# Edits to a minibinder against the transcriptional regulator YhcF

The target was the DNA-binding transcriptional regulator YhcF (GntR family) from Actinomycetota, possibly a single domain of it.

Target sequence: MRWTVDHSSRETLPLQIVACVRRGVASGELAVGERLPPAAELAEALSVDRNTVLAAYRRLRDDGVLEFRRGRGARVASSVTEPSPVTEAATTLVAVARRHGLGRQDLIRLIERLT

Starting binder sequence: MSRLEELERAFEATDDIAGYADEVFIDGYDESYLKFWNPMIEELKEKVVNEELEKFLEENKGNPQKVYKYLVKLADNLEKEVKKLRKELEKENQ

Computed backbone of the complex, before any changes:
């Protein structure tokens, strides 16, 4: 798993870390149940404040991408199905479909054909 | 919601928050971490409706390490209760 941040980016450091995790999950580099680095270790590796990593891990937990268990660290949640860019694209698809009168079943059938 | 489902939900919520708290407290407590901790405590109150827990959390909101230790123990106890109830229900279904 490659971890990178760009301090000159307009995107906040927590959101960049969130994107890193989502790319790793989408690519299969982070498997379901795989442990992420402790927040302190990742913060040191990326030269960011530990609060930056804690914020990212909190966001990923809230989004259902990570789960936490006592003594087991941050792990890719068993329910993870959608990385952040895919969720954005899907949200756009839903909005476009609604404007054109397509319902939930139409979208399900479309996705089933494309996958 | 069944009694088992309520216990499982309470255990999972408590275990999740205790696990995140491990990350917060691994290098010692820092006041700046309260902004991540406090919203999770509010979430716990919503998911685990329990007067005794809510009173404990309110009485100890200034001592997050004490709350953390309590949640670890509560998660341990809830896990045991879940396992016990599952075993009882399996016997009833035989």
């Amino acid at each position: 798993m490659r971890w990178t941040v760009d301090h000159s980016s307009r995107e906040t450091l927590p959101l960049q870390i969130v994107a890193c995790v989502r790319r790793g999950v989408a690519s299969g580099e982070l498997a379901v149940g795989e442990r992420l680095p402790p927040a302190a270790e990742l913060a040191e590796a990326l030269s960011v404040d530990r609060n930056t990593v804690l914020a990212a891990y909190r966001r990923l937990r809230d989004d259902g991408v990570l789960e936490f268990r006592r003594g087991r660290g941050a792990r890719v949640a068993s329910s993870v199905t959608e990385p952040s860019p895919v969720t954005e694209a899907a949200t756009t698809l839903v909005a476009v479909a609604r404007r054109h009168g397509l319902g939930r079943q139409d979208l399900i059938r479309l996705i089933e054909r494309l996958t | 919601m069944s009694r088992l489902e309520e216990l499982e939900r309470a255990f999972e919520a408590t275990d999740d928050i205790a696990g995140y708290a491990d990350e917060v407290f691994i290098d010692g407590y820092d006041e700046s971490y309260l902004k991540f901790w406090n919203p999770m405590i509010e979430e716990l109150k919503e998911k685990v409706v329990n007067e005794e827990l809510e009173k404990f959390l309110e009485e100890n909101k200034g001592n997050p390490q004490k709350v953390y230790k309590y949640l670890v123990k509560l998660a341990d106890n809830l896990e045991k209760e879940v396992k016990k109830l599952r075993k009882e229900l399996e016997k009833e279904n035989q």

All structures and binding outcomes were computed predictions, and none was measured.

## 1. Phe11 to His and Ala75 to Asn

Editing binder residues Phe11 to His and Ala75 to Asn made for a worse predicted binder than the template (the best design so far, here the starting one). His11 gave up a marginal contact with target Arg70, while Asn75, in helix 4, hydrogen-bonded to that arginine where alanine had packed against it. Binder Asp15 also lost its salt bridge to Arg70, which may have outweighed the new bond.

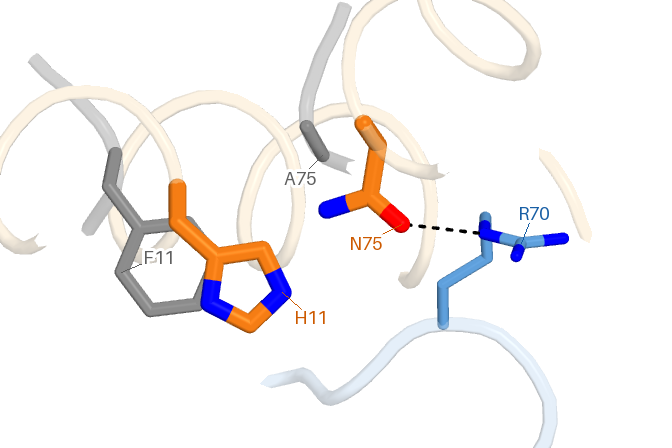
Phe11 to His and Ala75 to Asn beside target Arg70, with old side chains in gray, new ones in orange and target residues in blue. Only one of the repeated predictions is pictured each time, with dashes for its possible hydrogen bonds; some don't hold up in repeat predictions, and the text doesn't count them.

## 2. Met40 to Tyr

Between the template and the Met40 to Tyr variant, the better predicted binder was the template. Both side chains lay against target Arg58 and Arg61 from helix 2, so the ring found no new partner. Elsewhere, binder Tyr20 exchanged packing on target Tyr57 for Leu54, and binder Asp27 lost its salt bridge to target Arg50. Flexible methionine may have fitted the arginines more easily.

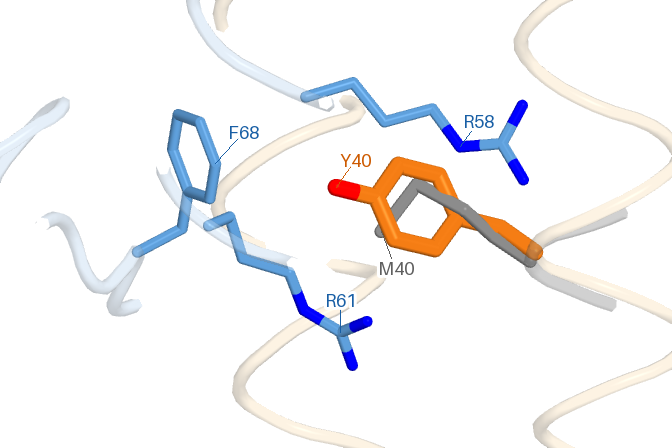
Met40 to Tyr with target Arg58, Arg61 and Phe68.

## 3. Asp16 to Glu and Tyr20 to Phe

The variant carrying Asp16 to Glu and Tyr20 to Phe, both in helix 1, was predicted to be affinity-enhancing and became the template. Glu16 kept the salt bridge to target Arg61 and packed against target Phe68 instead of hydrogen-bonding to its backbone. Phe20 stayed against target Arg58 and Phe68, giving up contact with Tyr57 and a hydrogen bond to the Leu54 backbone. Binder Glu12 gained a salt bridge to target Arg69. A ring without a hydroxyl may have suited the largely nonpolar patch, but neither edit was tested alone.

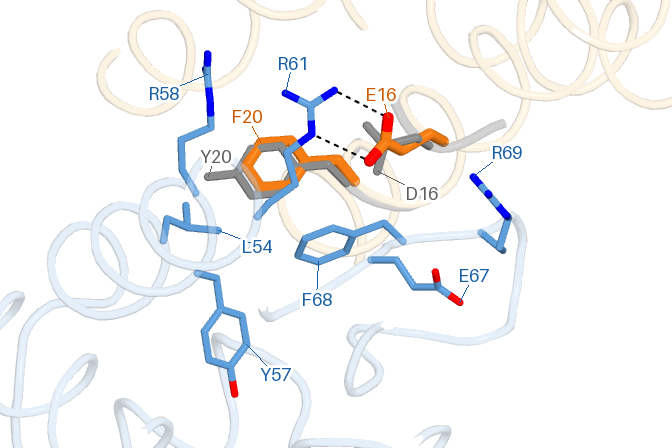
Asp16 to Glu and Tyr20 to Phe with target Leu54, Tyr57, Arg58, Arg61 and Phe68.

## 4. Asp15 to Ile and Asp22 to Glu

Following Asp15 to Ile and Asp22 to Glu, the target was expected to be bound far more weakly than by the template. In helix 1, Asp15 had formed salt bridges with target loop residues Arg69 and Arg70, and Asp22 had hydrogen-bonded to the backbone of target Gly71. The variant could not be placed reliably. Removing the charge beside two arginines was a plausible cause.

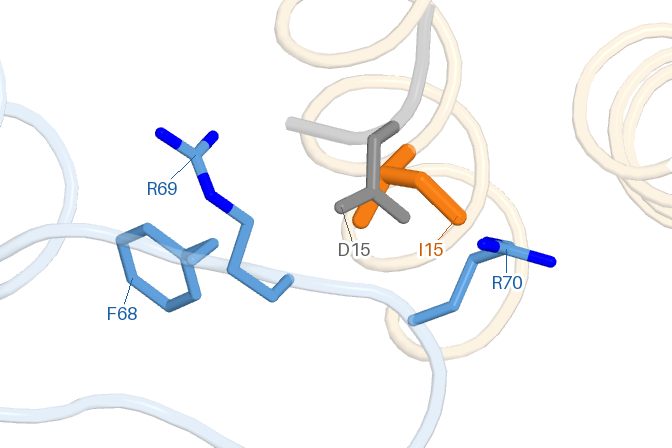
Asp15 to Ile, overlaid on the template's pose, with target Phe68, Arg69 and Arg70.

## 5. Glu23 to Met and Asp76 to Pro

For Glu23 to Met and Asp76 to Pro, the computed consequence was weaker binding. Met23 kept contact with target Phe68 and added Tyr57, but lost the hydrogen bond to the Ala39 backbone. Pro76 merely rested against target Arg70, where aspartate had formed a salt bridge, and may also have strained helix 4. Either lost polar contact could have mattered.

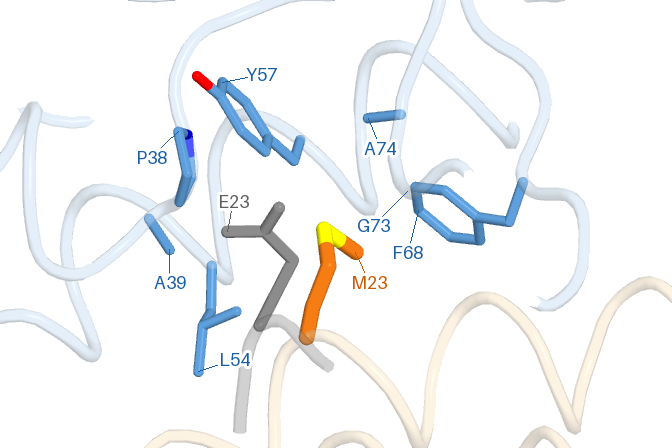
Glu23 to Met with target Ala39, Leu54, Tyr57 and Phe68.

## 6. Phe20 to Ala and Met40 to Lys

Against the target, Phe20 to Ala with Met40 to Lys made for a far worse predicted binder. Phe20 had covered target Arg58 and Phe68, and Met40 had lain along target Arg58 and Arg61. No dependable binding mode emerged, perhaps because alanine left a gap while lysine brought positive charge to the arginines.

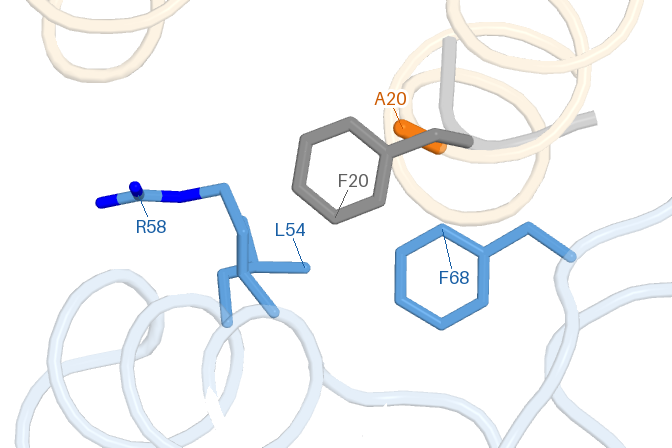
Phe20 to Ala with target Leu54, Arg58 and Phe68.

## 7. Glu23 to Tyr and Met40 to Leu

Of the template and the variant with Glu23 to Tyr and Met40 to Leu, the template was predicted to bind far better. Tyr23 retained the hydrogen bond to target Ala39, added one to the Pro37 backbone and spread over Pro38, Leu54, Tyr57 and Ala74. Leu40, however, left target Arg58 and only grazed Arg61. The tyrosine's wider contacts did not rescue the pair, although which edit did the harm remained unresolved.

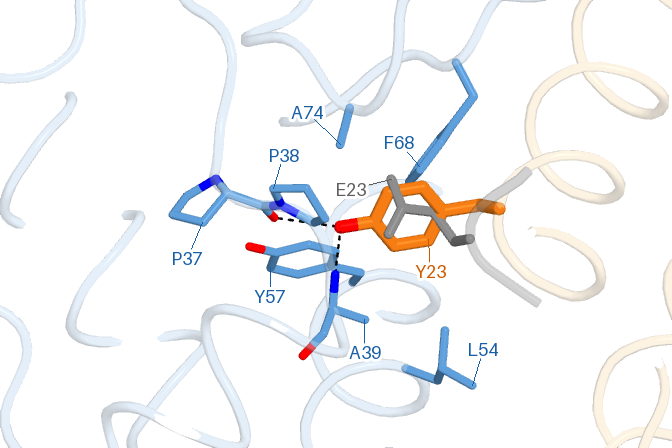
Glu23 to Tyr with target Pro37, Pro38, Ala39, Leu54, Tyr57, Phe68 and Ala74.

## 8. Ala75 to His

The Ala75 to His variant was modelled as affinity-lowering. Histidine still packed against target Arg70, but that arginine lost its salt bridges to binder Asp15 and Asp76 while gaining one to binder Asp22. As in design 1, a larger residue at position 75 appeared to disturb how the binder's acids held Arg70.

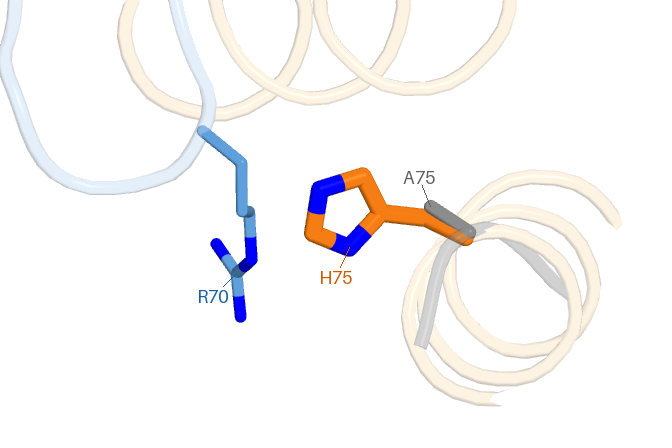
Ala75 to His beside target Arg70, with the template overlaid on the new pose.

## 9. Glu12 to Trp

After Glu12 to Trp, the target was expected to be bound about as well as by the template, which was retained. This helix 1 position traded its salt bridge with target Arg69 for packing and a hydrogen bond from its own backbone to the same residue. The exchange apparently balanced out.

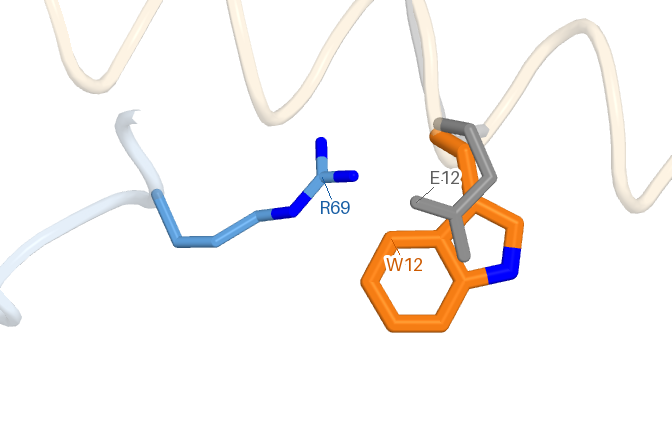
Glu12 to Trp beside target Arg69.

## 10. Glu16 to Asp and Ile26 to Pro

With Glu16 to Asp and Ile26 to Pro, predicted binding held roughly level, and the template stayed. Asp16 preserved the salt bridge to target Arg61 without packing on Phe68, and loop position 26 only brushed target Arg50 before and after. This hinted that side-chain length at position 16 mattered little.

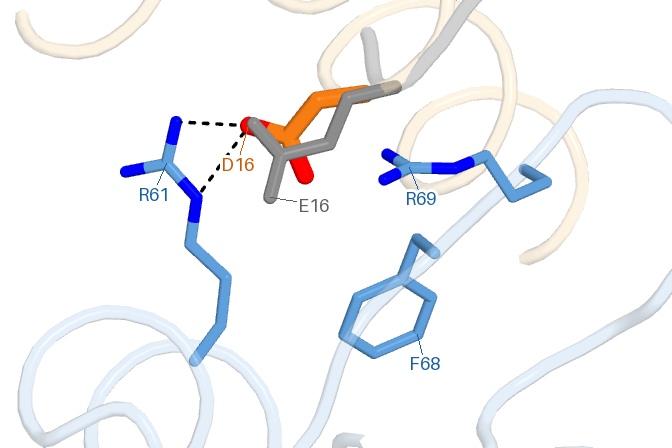
Glu16 to Asp with target Arg61, Phe68 and Arg69.

## 11. Glu12 to Asp

Glu12 to Asp made for a better predicted binder and was carried forward. Asp12 kept the salt bridge to target Arg69 and added a hydrogen bond from its backbone. The shorter acid may have let the arginine reach both carboxylate and main chain, a combination that neither glutamate nor tryptophan had offered.

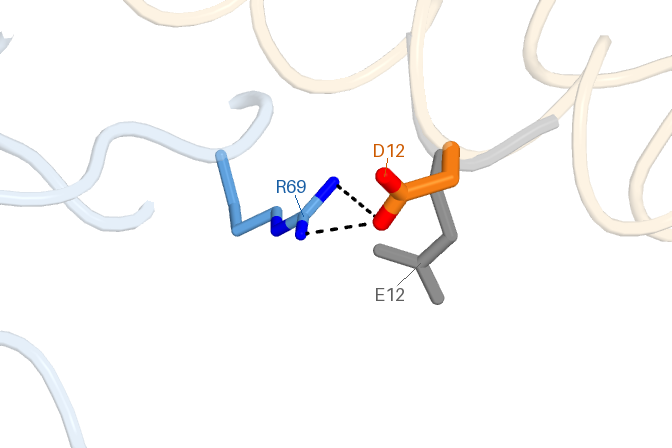
Glu12 to Asp beside target Arg69.

## 12. Ala18 to Thr and Phe20 to Tyr

Between the template and the variant with Ala18 to Thr and Phe20 to Tyr, the template was by far the better predicted binder. Thr18 made only slight contact with target Arg70, on which alanine had packed. Phe20 in this template met target Tyr57, Arg58 and Phe68, whereas Tyr20 kept only Phe68. Like design 3, this suggested a preference for phenylalanine without isolating it.

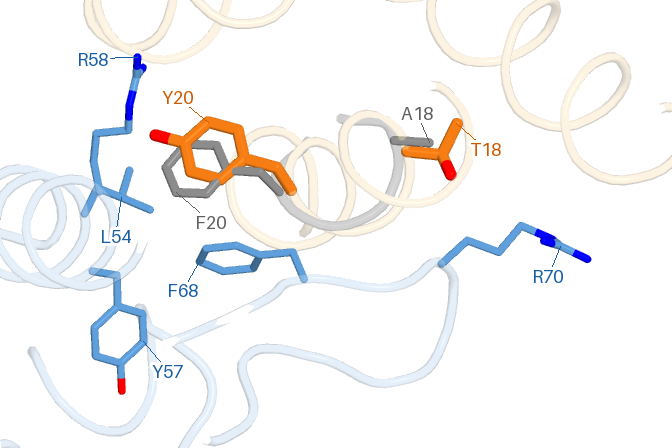
Ala18 to Thr and Phe20 to Tyr with target Tyr57, Arg58, Phe68 and Arg70.

## 13. Glu23 to Ala and Phe36 to Met

The variant with Glu23 to Ala and Phe36 to Met was computed to lower affinity sharply. Ala23 lost the hydrogen bond to target Ala39 and scarcely reached Leu54 and Phe68. In helix 2, Phe36 had spanned target Asn51, Leu54 and Ala55, but methionine touched only Leu54. Both edits thinned the interface, and both may have contributed.

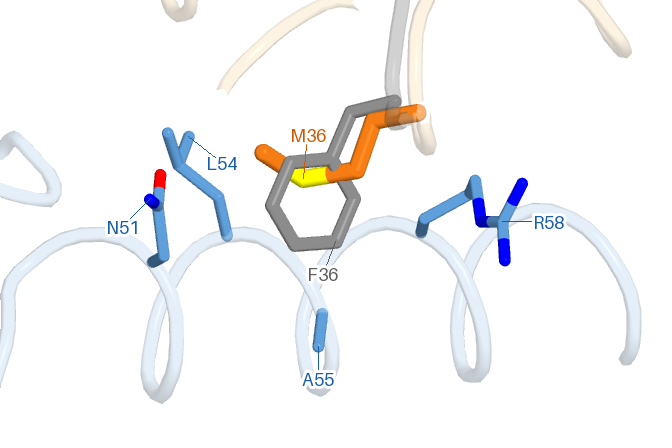
Phe36 to Met with target Asn51, Leu54, Ala55 and Arg58.

## 14. Val24 to Ile and Asp27 to Asn

Following Val24 to Ile and Asp27 to Asn, the target was expected to be bound more tightly, and both edits entered the template. Position 24 exchanged a backbone hydrogen bond with target Arg50 for packing against Leu54. In the adjoining loop, Asp27 had only skimmed target Ala40 and Arg50, whereas Asn27 rested on Ala40 and bonded to Arg50 through its backbone. Together the edits added packing while preserving a bond to Arg50, which may explain the gain.

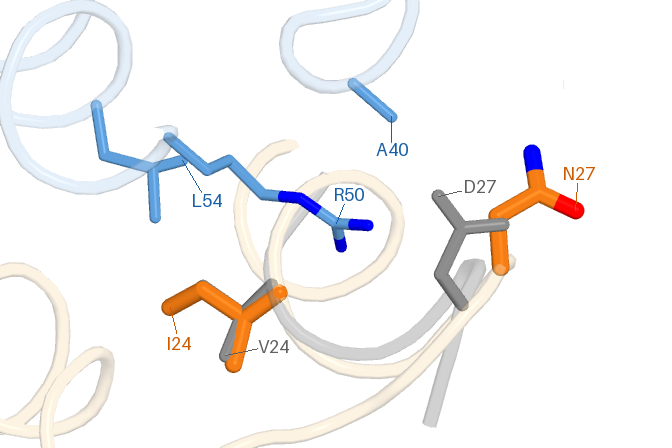
Val24 to Ile and Asp27 to Asn with target Ala40, Arg50 and Leu54.

## 15. Asp12 to Trp

For Asp12 to Trp, the modelled consequence was much weaker binding. Asp12 had held target Arg69 by a salt bridge and a backbone hydrogen bond, and the variant had no trustworthy placement. Tryptophan had matched glutamate in design 9, on an earlier template, so the lost charge alone did not explain so large a drop.

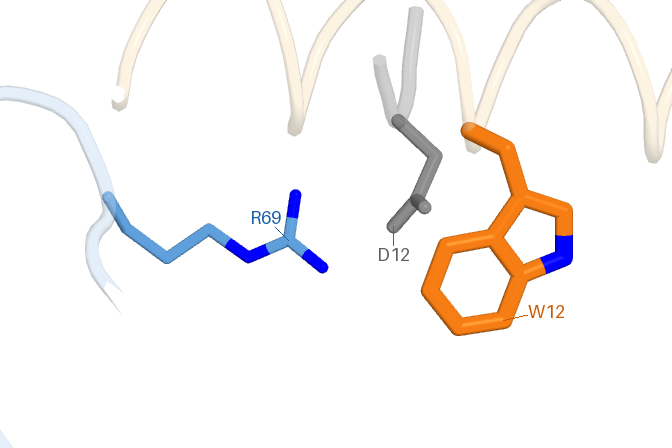
Asp12 to Trp, overlaid on the template's pose, beside target Arg69.

## 16. Asp15 to Val

Asp15 to Val made for a far worse predicted binder, whose position on the target was uncertain. Valine's side chain could supply neither the salt bridges to target Arg69 and Arg70 nor the hydrogen bond to the Arg70 backbone. This single edit suggested that losing Asp15 could also account for design 4.

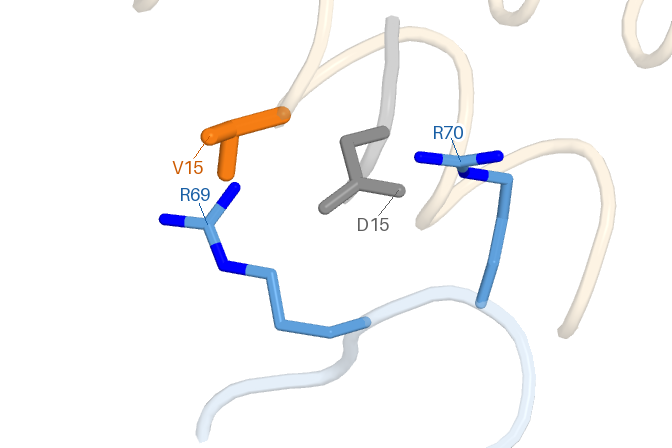
Asp15 to Val, overlaid on the template's pose, with target Arg69 and Arg70.

## 17. Gly28 to Val

Of the template and the Gly28 to Val variant, the template was predicted to bind much better. The Gly28 backbone had hydrogen-bonded to target Arg50, and the variant yielded no reliable complex. The binder's loop may have required a conformation open to glycine but difficult for a branched residue.

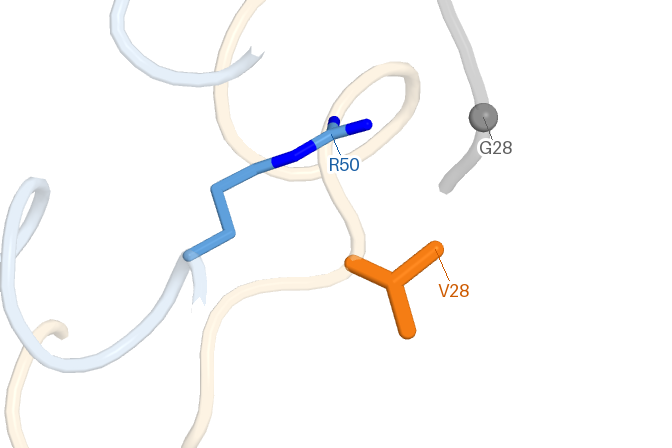
Gly28 to Val, overlaid on the template's pose, beside target Arg50.

## 18. Lys47 to Tyr

The Lys47 to Tyr variant was predicted to be strongly affinity-lowering. Lys47, in helix 2, had sat near the like charge of target Arg61, yet replacing it left no well-defined binding mode. The contacts did not explain this result.

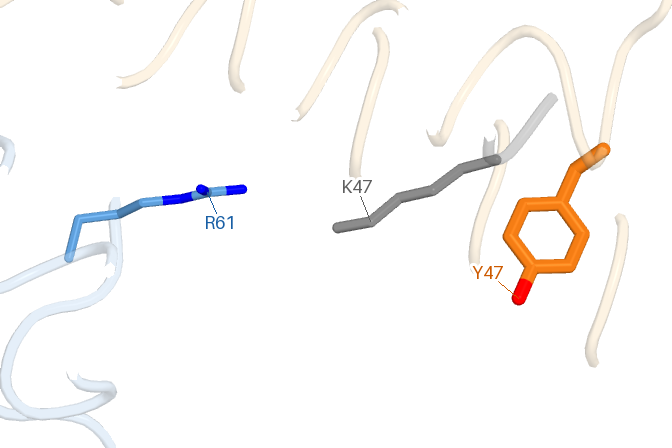
Lys47 to Tyr, overlaid on the template's pose, beside target Arg61.

## 19. Asp15 to Glu

After Asp15 to Glu, the target was expected to be bound far less well than by the template. Glu15 kept a salt bridge to target Arg70 but lost Arg69 and the hydrogen bond to the Arg70 backbone. Binder Asp12 also lost both its bonds to Arg69. Charge alone therefore seemed insufficient, with aspartate's shorter reach probably needed to engage both arginines.

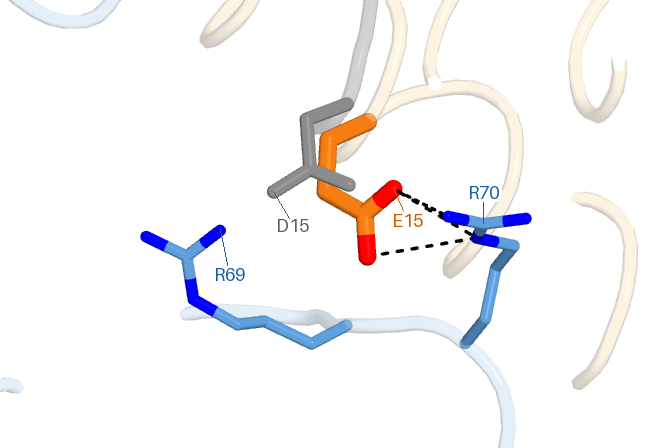
Asp15 to Glu beside target Arg69 and Arg70, with the template overlaid on the new pose.

## Final design and target preferences

Design 14 was the best overall, with a confidently modelled interface and far better predicted binding than the start. It carried Glu12 to Asp, Asp16 to Glu, Tyr20 to Phe, Val24 to Ile and Asp27 to Asn.

Final binder sequence: MSRLEELERAFDATDEIAGFADEIFINGYDESYLKFWNPMIEELKEKVVNEELEKFLEENKGNPQKVYKYLVKLADNLEKEVKKLRKELEKENQ

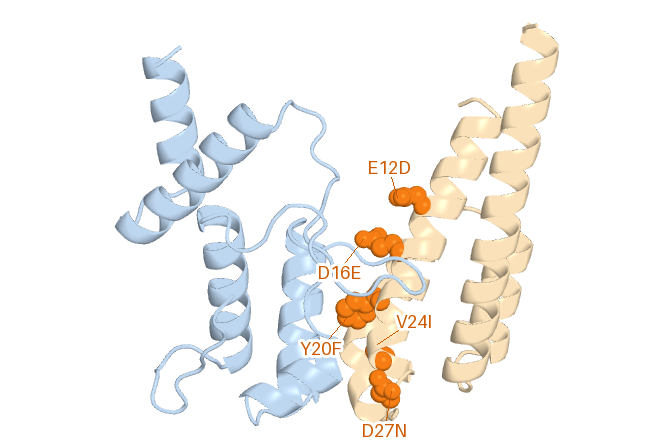
The final complex, with the target in pale blue, the binder in pale orange and side chains that differ from the start as orange spheres.

The predictions favored precisely placed acids facing the target's arginines. Binder positions 12 and 15 did best as aspartate, with Asp12 engaging target Arg69 and Asp15 bridging Arg69 and Arg70. Binder Asp76 and Glu79 also paired with target Arg70, beside a small alanine at binder position 75. Either acid at position 16 appeared to serve for target Arg61.

For packing, the favored binder set Phe20, Ile24, Tyr33, Phe36 and flexible Met40 along the target helix from Arg50 to Arg61, with Phe20 also reaching target Phe68. Binder Glu23 hydrogen-bonded to target Ala39, and the backbones of binder Asn27 and Gly28 held target Arg50.

The predictions disfavored replacing Asp15, even with glutamate, enlarging Gly28 or Ala75, exchanging Asp12 for tryptophan, and placing tyrosine at position 40 or 47. Paired edits also argued, less directly, against shrinking Phe20 or replacing Glu23, Phe36 or Asp76.